Q: The target is a PRC-barrel domain-containing protein from Brachybacterium: MTRRIPAPQHVLELSGATVHGSDGEHVGRVRDIYLHDATGELAAITVSVGRLRGRTVLLPAVAIAPGALTELFDTPSQALTLVVDAAAARAGAAPPDTAHADPQTLRMAARALGIEDAPV

The starting design is a 92-residue minibinder: SRAELEEVAEKMEKYFRRKGVEVSPELARRLRRIIGEMGVEDFERSMLEHGLVPLMRFLREARERGMSPEERSRRVLEMLEELYRGWRRRRQ

In silico complex, binder last:
Amino acid sequence: MTRRIPAPQHVLELSGATVHGSDGEHVGRVRDIYLHDATGELAAITVSVGRLRGRTVLLPAVAIAPGALTELFDTPSQALTLVVDAAAARAGAAPPDTAHADPQTLRMAARALGIEDAPV
Amino acid sequence: SRAELEEVAEKMEKYFRRKGVEVSPELARRLRRIIGEMGVEDFERSMLEHGLVPLMRFLREARERGMSPEERSRRVLEMLEELYRGWRRRRQ
């Protein structure tokens, strides 16, 4: 199970971080994060796409490029890069209406991006 | 490569210092050993998925509570060791 953490309550390094597709194109800014309940580990982020307040996409943690780690540590500007291009990200699934995203919701979000998770 | 390992380690140490963590010789040595044993790619993925948010939340709380740089260092080292142990378990 996961739990949504709204933007004012989550860690500063992720707050408002800019999100870019693998093609370098701007997607939006991080809004909320979802954490696994048992561990507090990152399960997903939500990203506000464009300036329209009703367009938010759910991006599972697997969608974030691992190299984004050094961008978060090295610079005062917070930025994340995705493993999919910006168009795919903008077409991603909407986050659920509830404070939780179950595993199927996260799997569907990955599938909407064209990503299939490898077996654990 | 060794150059990629050193780059990641140095960037993390700079980040730790910015967050008021003492970068002791022990922390510096063990960080590099962990990155070396896992490999840079596995370390970055593991940190992103398992370590990053807990670390950021801990460091925010440590600042808010006025935790000493030495205690922050000890706690960060414990978190890195747990990241390594978790990675080892997942490979088995």

How does it sit on the target?

A: All structures and binding outcomes here are computed predictions, not measurements. The binder's third helix lays Met47, Leu48, Leu52 and Val53 across a hydrophobic surface formed by target Leu35, Leu42, Ile64, Leu69 and Phe73, while its His50 hydrogen-bonds to target Glu41. From the binder's first helix, Met12 and Tyr15 meet target Phe73, and Tyr15 and Lys19 make polar contacts with target Glu13. Each mutant is built on the best binder so far, called the reference, and compared with it.

Q: Imagine a mutant differing only by p.Glu49Met, in the third helix. How does its affinity compare?

A: Predicted affinity is higher, and this becomes the reference. Glutamate only grazes target Glu41, Leu42 and Val62, whereas methionine settles against target Ala61, Val62 and Val120. A nonpolar side chain probably suits that patch better, even though binder Arg45 loses its hydrogen bond to the target's Ile64 backbone.

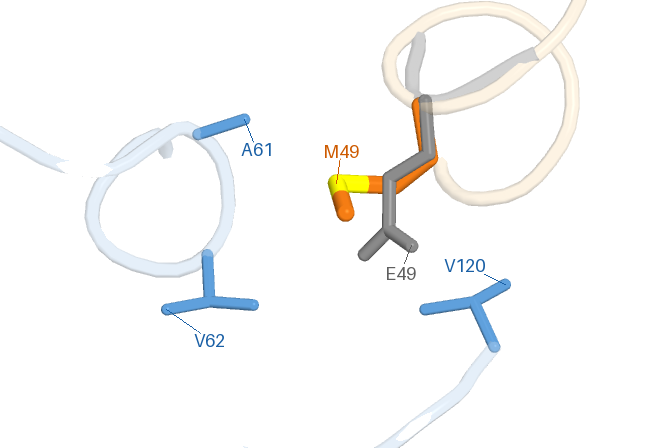
The p.Glu49Met site, with the old side chain in gray, the new in orange, and target Ala61, Val62 and Val120 in blue. These views use one predicted model apiece and draw its polar contacts as dashes; some don't hold up in repeat predictions, and the text doesn't count them.

Q: Does p.His50Tyr, next door, help or hurt?

A: It hurts predicted binding badly. Tyrosine still lies against target Glu41 but lacks histidine's hydrogen bond to it, and binder Pro54 loses touch with the same glutamate. The longer side chain may put its polar group out of position.

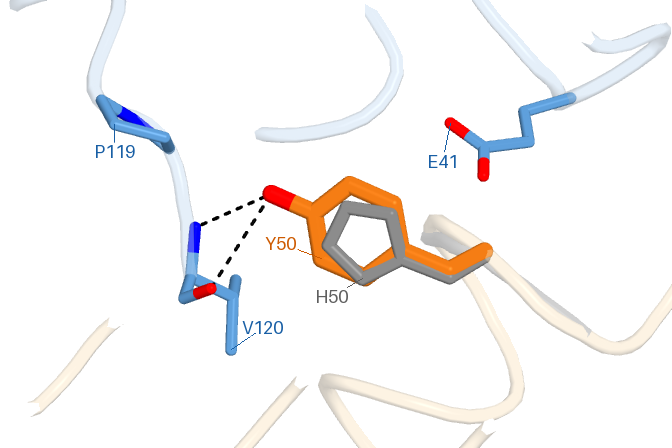
Mutation p.His50Tyr beside target Glu41, Pro119 and Val120.

Q: How does predicted affinity change with p.Leu48Gly, in the same helix?

A: It falls sharply. Leucine rests on target Ile64, while glycine leaves that residue and only skims target Leu69. Removing the side chain probably opens a gap in the hydrophobic interface, and glycine may also loosen the helix.

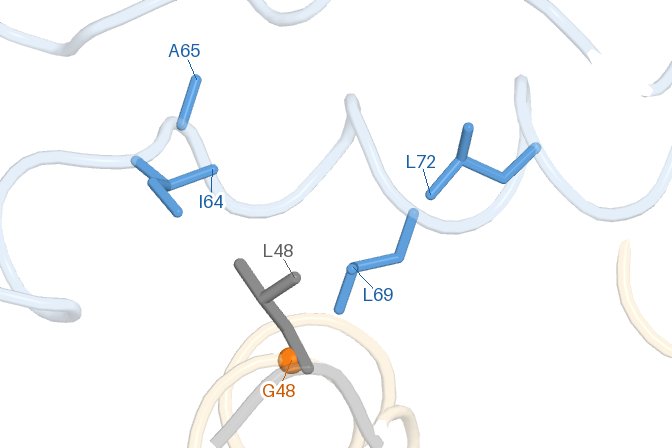
Mutation p.Leu48Gly with target Ile64, Ala65, Leu69 and Leu72.

Q: Is the binder worse after p.Val53Leu, further along that helix?

A: Yes, it is predicted to bind far worse. Leucine keeps valine's contacts with target Leu35 and Leu42 and adds target Leu12, while binder Arg57 parts from target Leu35. The contacts alone hardly explain so large a drop, though the site may be too tight for leucine.

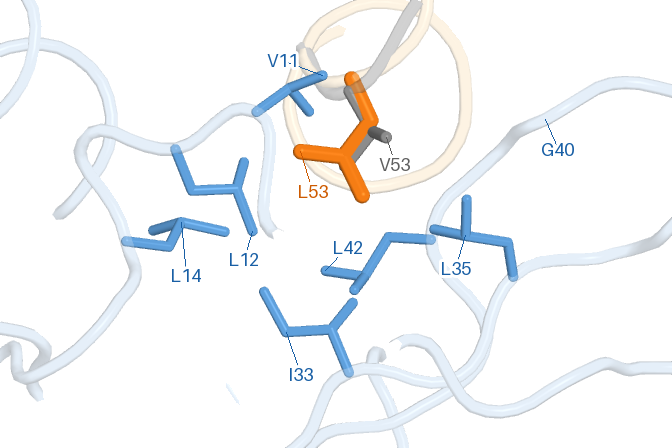
Mutation p.Val53Leu among target residues including Leu12, Leu35 and Leu42.

Q: Does p.Ser46Val, also in the third helix, make the association less stable?

A: No, modelled stability is about the same, so serine stays. It has no consistent partner on the target, and valine's new contact with target Val120, the end of the chain, appears to add little.

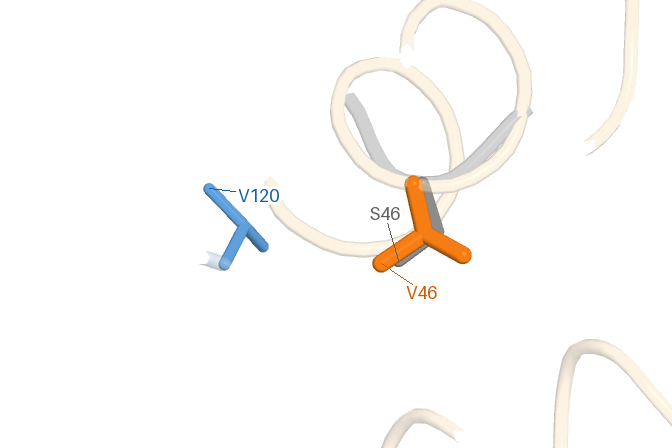
Mutation p.Ser46Val near target Val120.

Q: Suppose the only difference from the reference is p.Tyr15Ile, in the first helix. How does affinity compare?

A: It is predicted to be lower. Isoleucine keeps contact with target Phe73 and reaches target Thr70, but gives up tyrosine's hydrogen bond and packing with target Glu13. Binder Arg18 trades its hydrogen bonds to target Phe73 and Thr75 for a salt bridge with target Asp74, apparently without making up the loss.

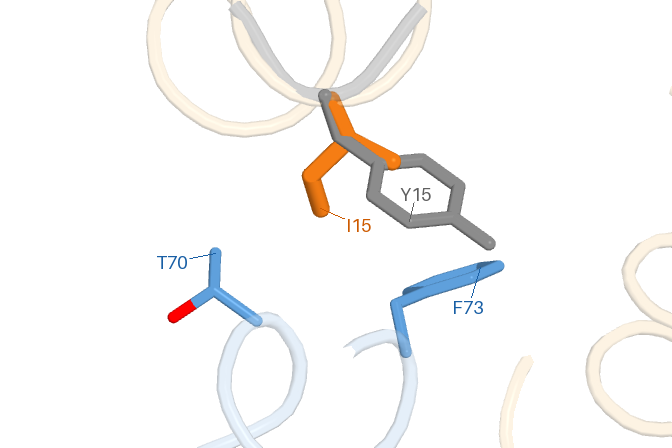
Mutation p.Tyr15Ile with target Thr70 and Phe73, the old binder overlaid on the new pose.

Q: Does p.Met47Phe, in the third helix, help or hurt?

A: It hurts, by the prediction. Both side chains meet target Leu69, and the ring also reaches target Phe73, but other contacts go, including binder Val8 with target Thr70. A rigid ring may fit less easily than flexible methionine.

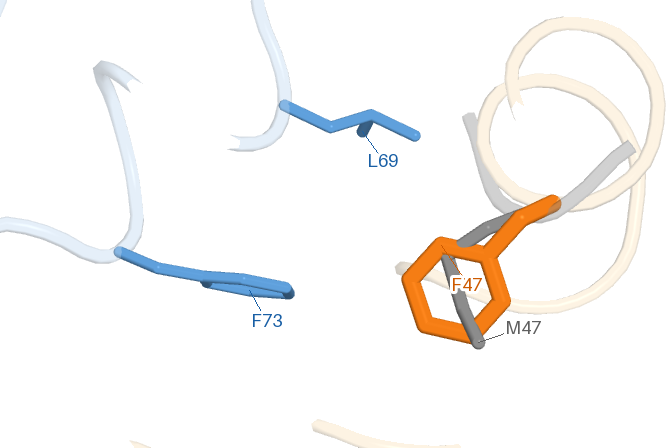
Mutation p.Met47Phe beside target Leu69 and Phe73.

Q: Back at position 49, what does p.Met49Ile do to predicted affinity?

A: It falls. Isoleucine retains methionine's contacts with target Ala61 and Val120 but misses Val62. Being shorter and branched near the backbone, it probably covers the patch less fully.

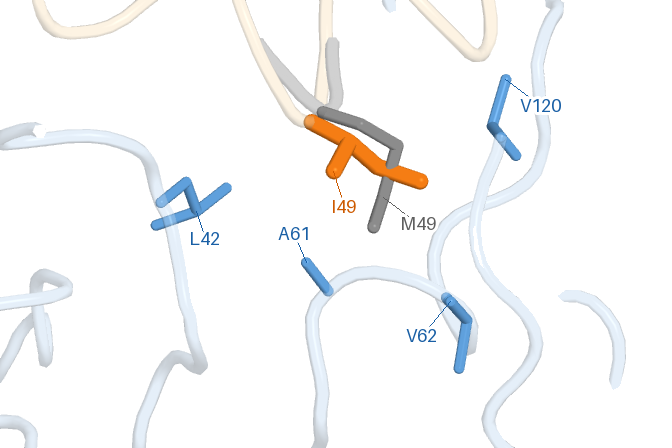
Mutation p.Met49Ile with target Leu42, Ala61, Val62 and Val120.

Q: Is the first-helix mutant p.Tyr15Phe a worse binder than the reference?

A: Yes, its predicted binding is much worse. The ring stays against target Phe73, but the hydrogen bond and packing with target Glu13 vanish, and binder Met56 leaves that glutamate too. Isoleucine loses the same bond, suggesting that tyrosine's hydroxyl matters.

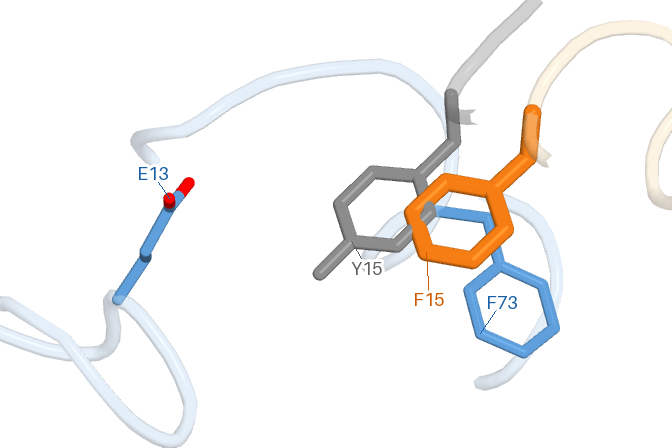
Mutation p.Tyr15Phe with target Glu13 and Phe73.

Q: Does p.Met56Lys, in the third helix, destabilize the association?

A: Yes, the modelled association is less stable. Methionine touches target Val11 and Glu13, whereas lysine touches target Val11 and Leu12 and hydrogen-bonds to the target's Leu72 backbone. Meanwhile binder Tyr15 loses its hold on target Glu13, which may outweigh the new bond.

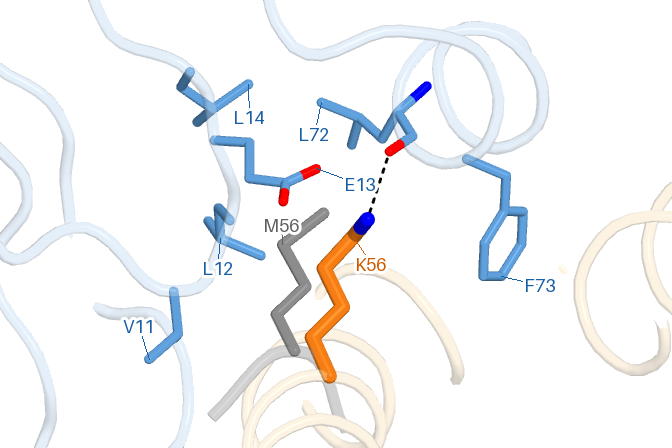
Mutation p.Met56Lys among target residues including Val11, Leu12, Glu13 and Leu72.

Q: Picture the reference with just p.Met49Leu. How does its affinity compare?

A: Predicted affinity is comparable, and methionine is kept. Leucine reaches the same target residues, Ala61, Val62 and Val120, which supports the idea that covering this patch matters more than having a sulfur atom.

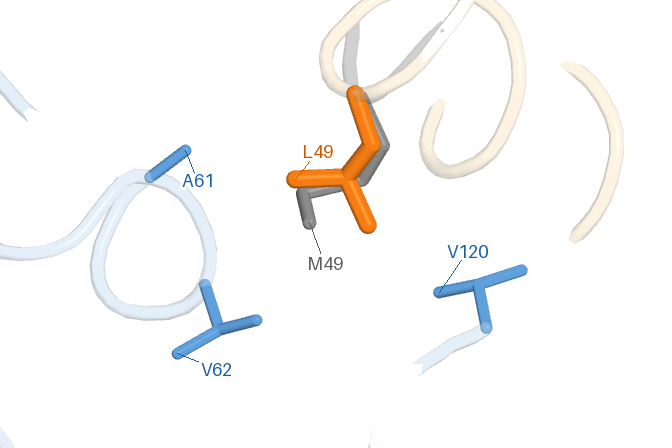
Mutation p.Met49Leu beside target Ala61, Val62 and Val120.

Q: One residue earlier, does p.Leu48Phe help or hurt?

A: It greatly hurts predicted binding. Phenylalanine keeps leucine's contact with target Ile64 and adds target Leu42, but packing is lost between binder Tyr15 and target Glu13, and between binder Arg57 and target Leu35. Taken with glycine, this suggests a space sized for leucine.

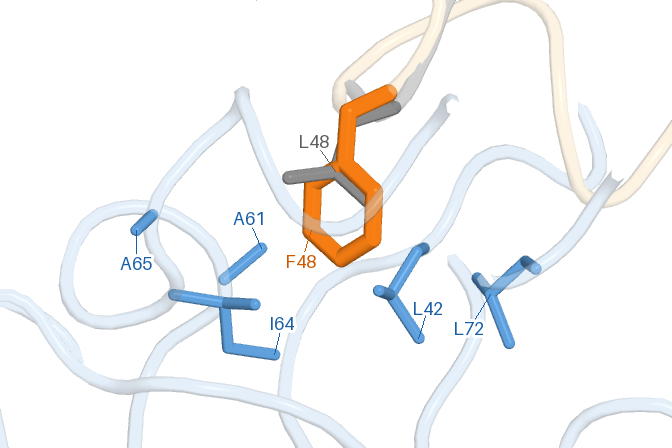
Mutation p.Leu48Phe among target residues including Leu42, Ile64 and Leu72.

Q: Describe the change in predicted affinity with p.Glu44Phe, earlier in the third helix.

A: It drops. The ring meets target Pro66 and Leu69 just as glutamate does and gains no partner. Elsewhere binder Lys11 picks up target Asp74, while binder Val8, Arg18 and Arg57 lose contacts. These shifts give no clear cause.

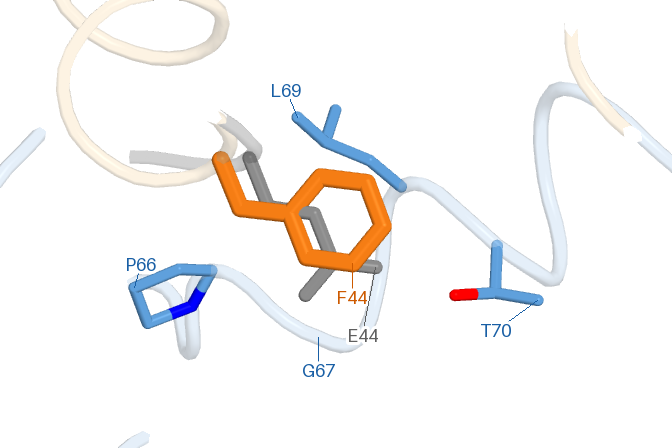
Mutation p.Glu44Phe with target Pro66, Gly67, Leu69 and Thr70.

Q: Is the binder worse with p.Glu44Leu at that position?

A: No, it is predicted to bind better and becomes the reference, keeping Met49. Leucine adds target Thr70 to glutamate's partners, Pro66 and Leu69, and binder Lys14 gains a salt bridge and a hydrogen bond with target Asp74. The losses seen with phenylalanine recur here, so they are unlikely to decide either outcome. Leucine's shape may simply suit this target helix better.

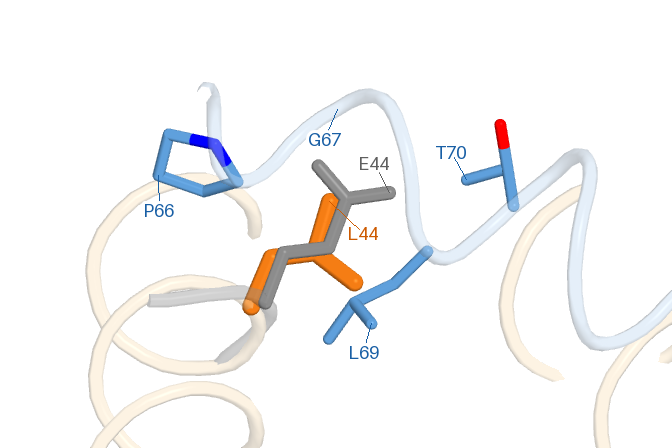
Mutation p.Glu44Leu with target Pro66, Gly67, Leu69 and Thr70.

Q: Does p.Lys11Arg, in the first helix, make the association less stable?

A: Yes, computed stability declines. Arginine keeps lysine's contacts with target Thr70 and Asp74 and forms a salt bridge to the latter, but binder Lys14 loses both its bonds to that aspartate. The two basic side chains may compete for one partner.

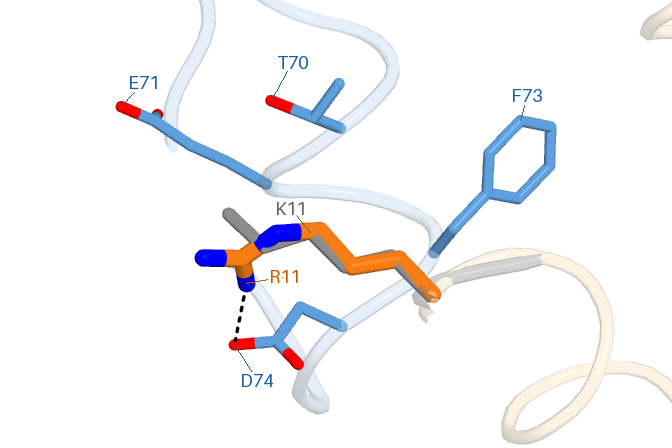
Mutation p.Lys11Arg near target Thr70, Glu71, Phe73 and Asp74.

Q: Imagine the reference changed only by p.Arg60Lys, late in the third helix. How does affinity compare?

A: Expected affinity is roughly unchanged, so arginine stays. Arginine only brushes target Pro8, His10 and Leu12, and lysine is similarly loose near target Gln9 and His10. There seems to be little to lose here.

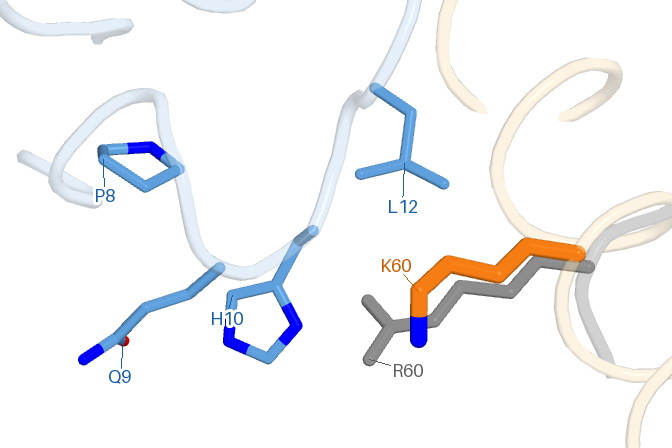
Mutation p.Arg60Lys near target Pro8, Gln9, His10 and Leu12.

Q: Does p.His50Ser, back along that helix, help or hurt?

A: It hurts severely in the prediction. Serine still hydrogen-bonds to target Glu41, but neither it nor binder Pro54 lies snugly against that residue. A new backbone hydrogen bond between binder Met49 and target Leu42 does not rescue it. Histidine probably supplies bonding and packing together, where serine and tyrosine each supply only one.

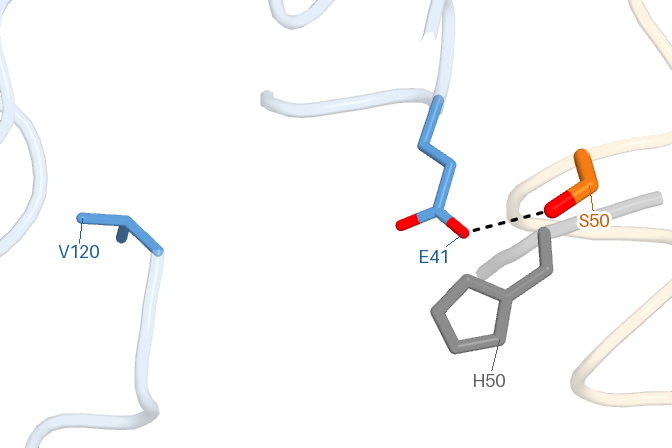
Mutation p.His50Ser beside target Glu41 and Val120.

Q: What happens to predicted affinity with p.Arg57Val, in the same helix?

A: It holds steady, and the reference is unchanged. Arginine leans on target Val11, whereas valine only just reaches target His10 and Val11, so that contact seems dispensable.

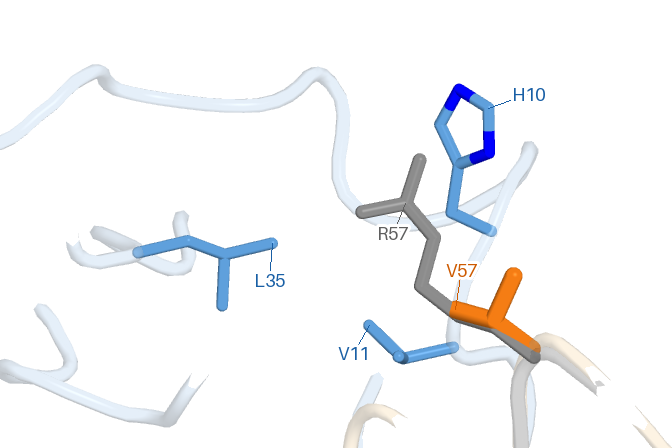
Mutation p.Arg57Val with target His10, Val11 and Leu35.

Q: Is the binder worse after p.Arg60Phe, a turn further on?

A: No, it is predicted to bind about the same, and the mutation is not kept. The ring replaces arginine's glancing contacts with closer ones to target Gln9 and His10. Extra packing against this stretch of the target apparently earns little.

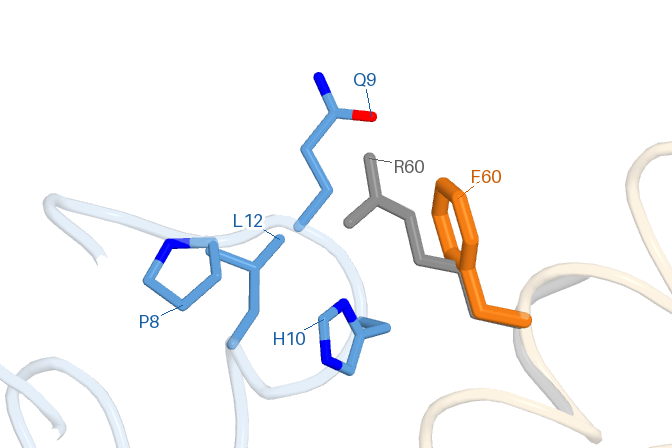
Mutation p.Arg60Phe near target Pro8, Gln9, His10 and Leu12.

Q: Which design is best overall?

A: It is p.Glu44Leu/p.Glu49Met, which has a confidently modelled interface and is predicted to bind far better than the start. Its sequence is: SRAELEEVAEKMEKYFRRKGVEVSPELARRLRRIIGEMGVEDFLRSMLMHGLVPLMRFLREARERGMSPEERSRRVLEMLEELYRGWRRRRQ

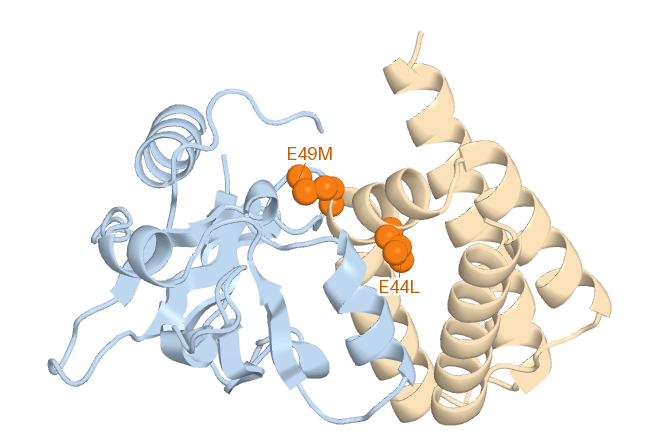
The whole final complex, with the target pale blue, the binder pale orange, and the side chains of p.Glu44Leu/p.Glu49Met as orange spheres.

Q: What does this target want from a binder?

A: The predictions favor a helix bearing nonpolar side chains of well-matched shape. That means leucine at binder position 44 against target Pro66, Leu69 and Thr70, and methionine or leucine at 49 against target Ala61 and Val62. They also favor keeping binder Met47 on target Leu69, binder Leu48 on target Ile64, binder Val53 on target Leu35 and Leu42, and binder Met56 by target Val11 and Glu13.

Around that core, the target's acidic residues appear to need particular partners: binder Tyr15 for Glu13, binder His50 for Glu41, and binder Lys11 and Lys14 for Asp74. Binder positions 46, 57 and 60 tolerate the substitutions tried without benefiting from them.

In the binder, the predictions disfavor phenylalanine at 44, 47 or 48, glycine at 48, isoleucine at 49, leucine at 53, lysine at 56, arginine at 11, and the replacements tried for Tyr15 and His50. They favor a side chain that fits its site and preserves the surrounding polar bonds over one that merely touches more of the target.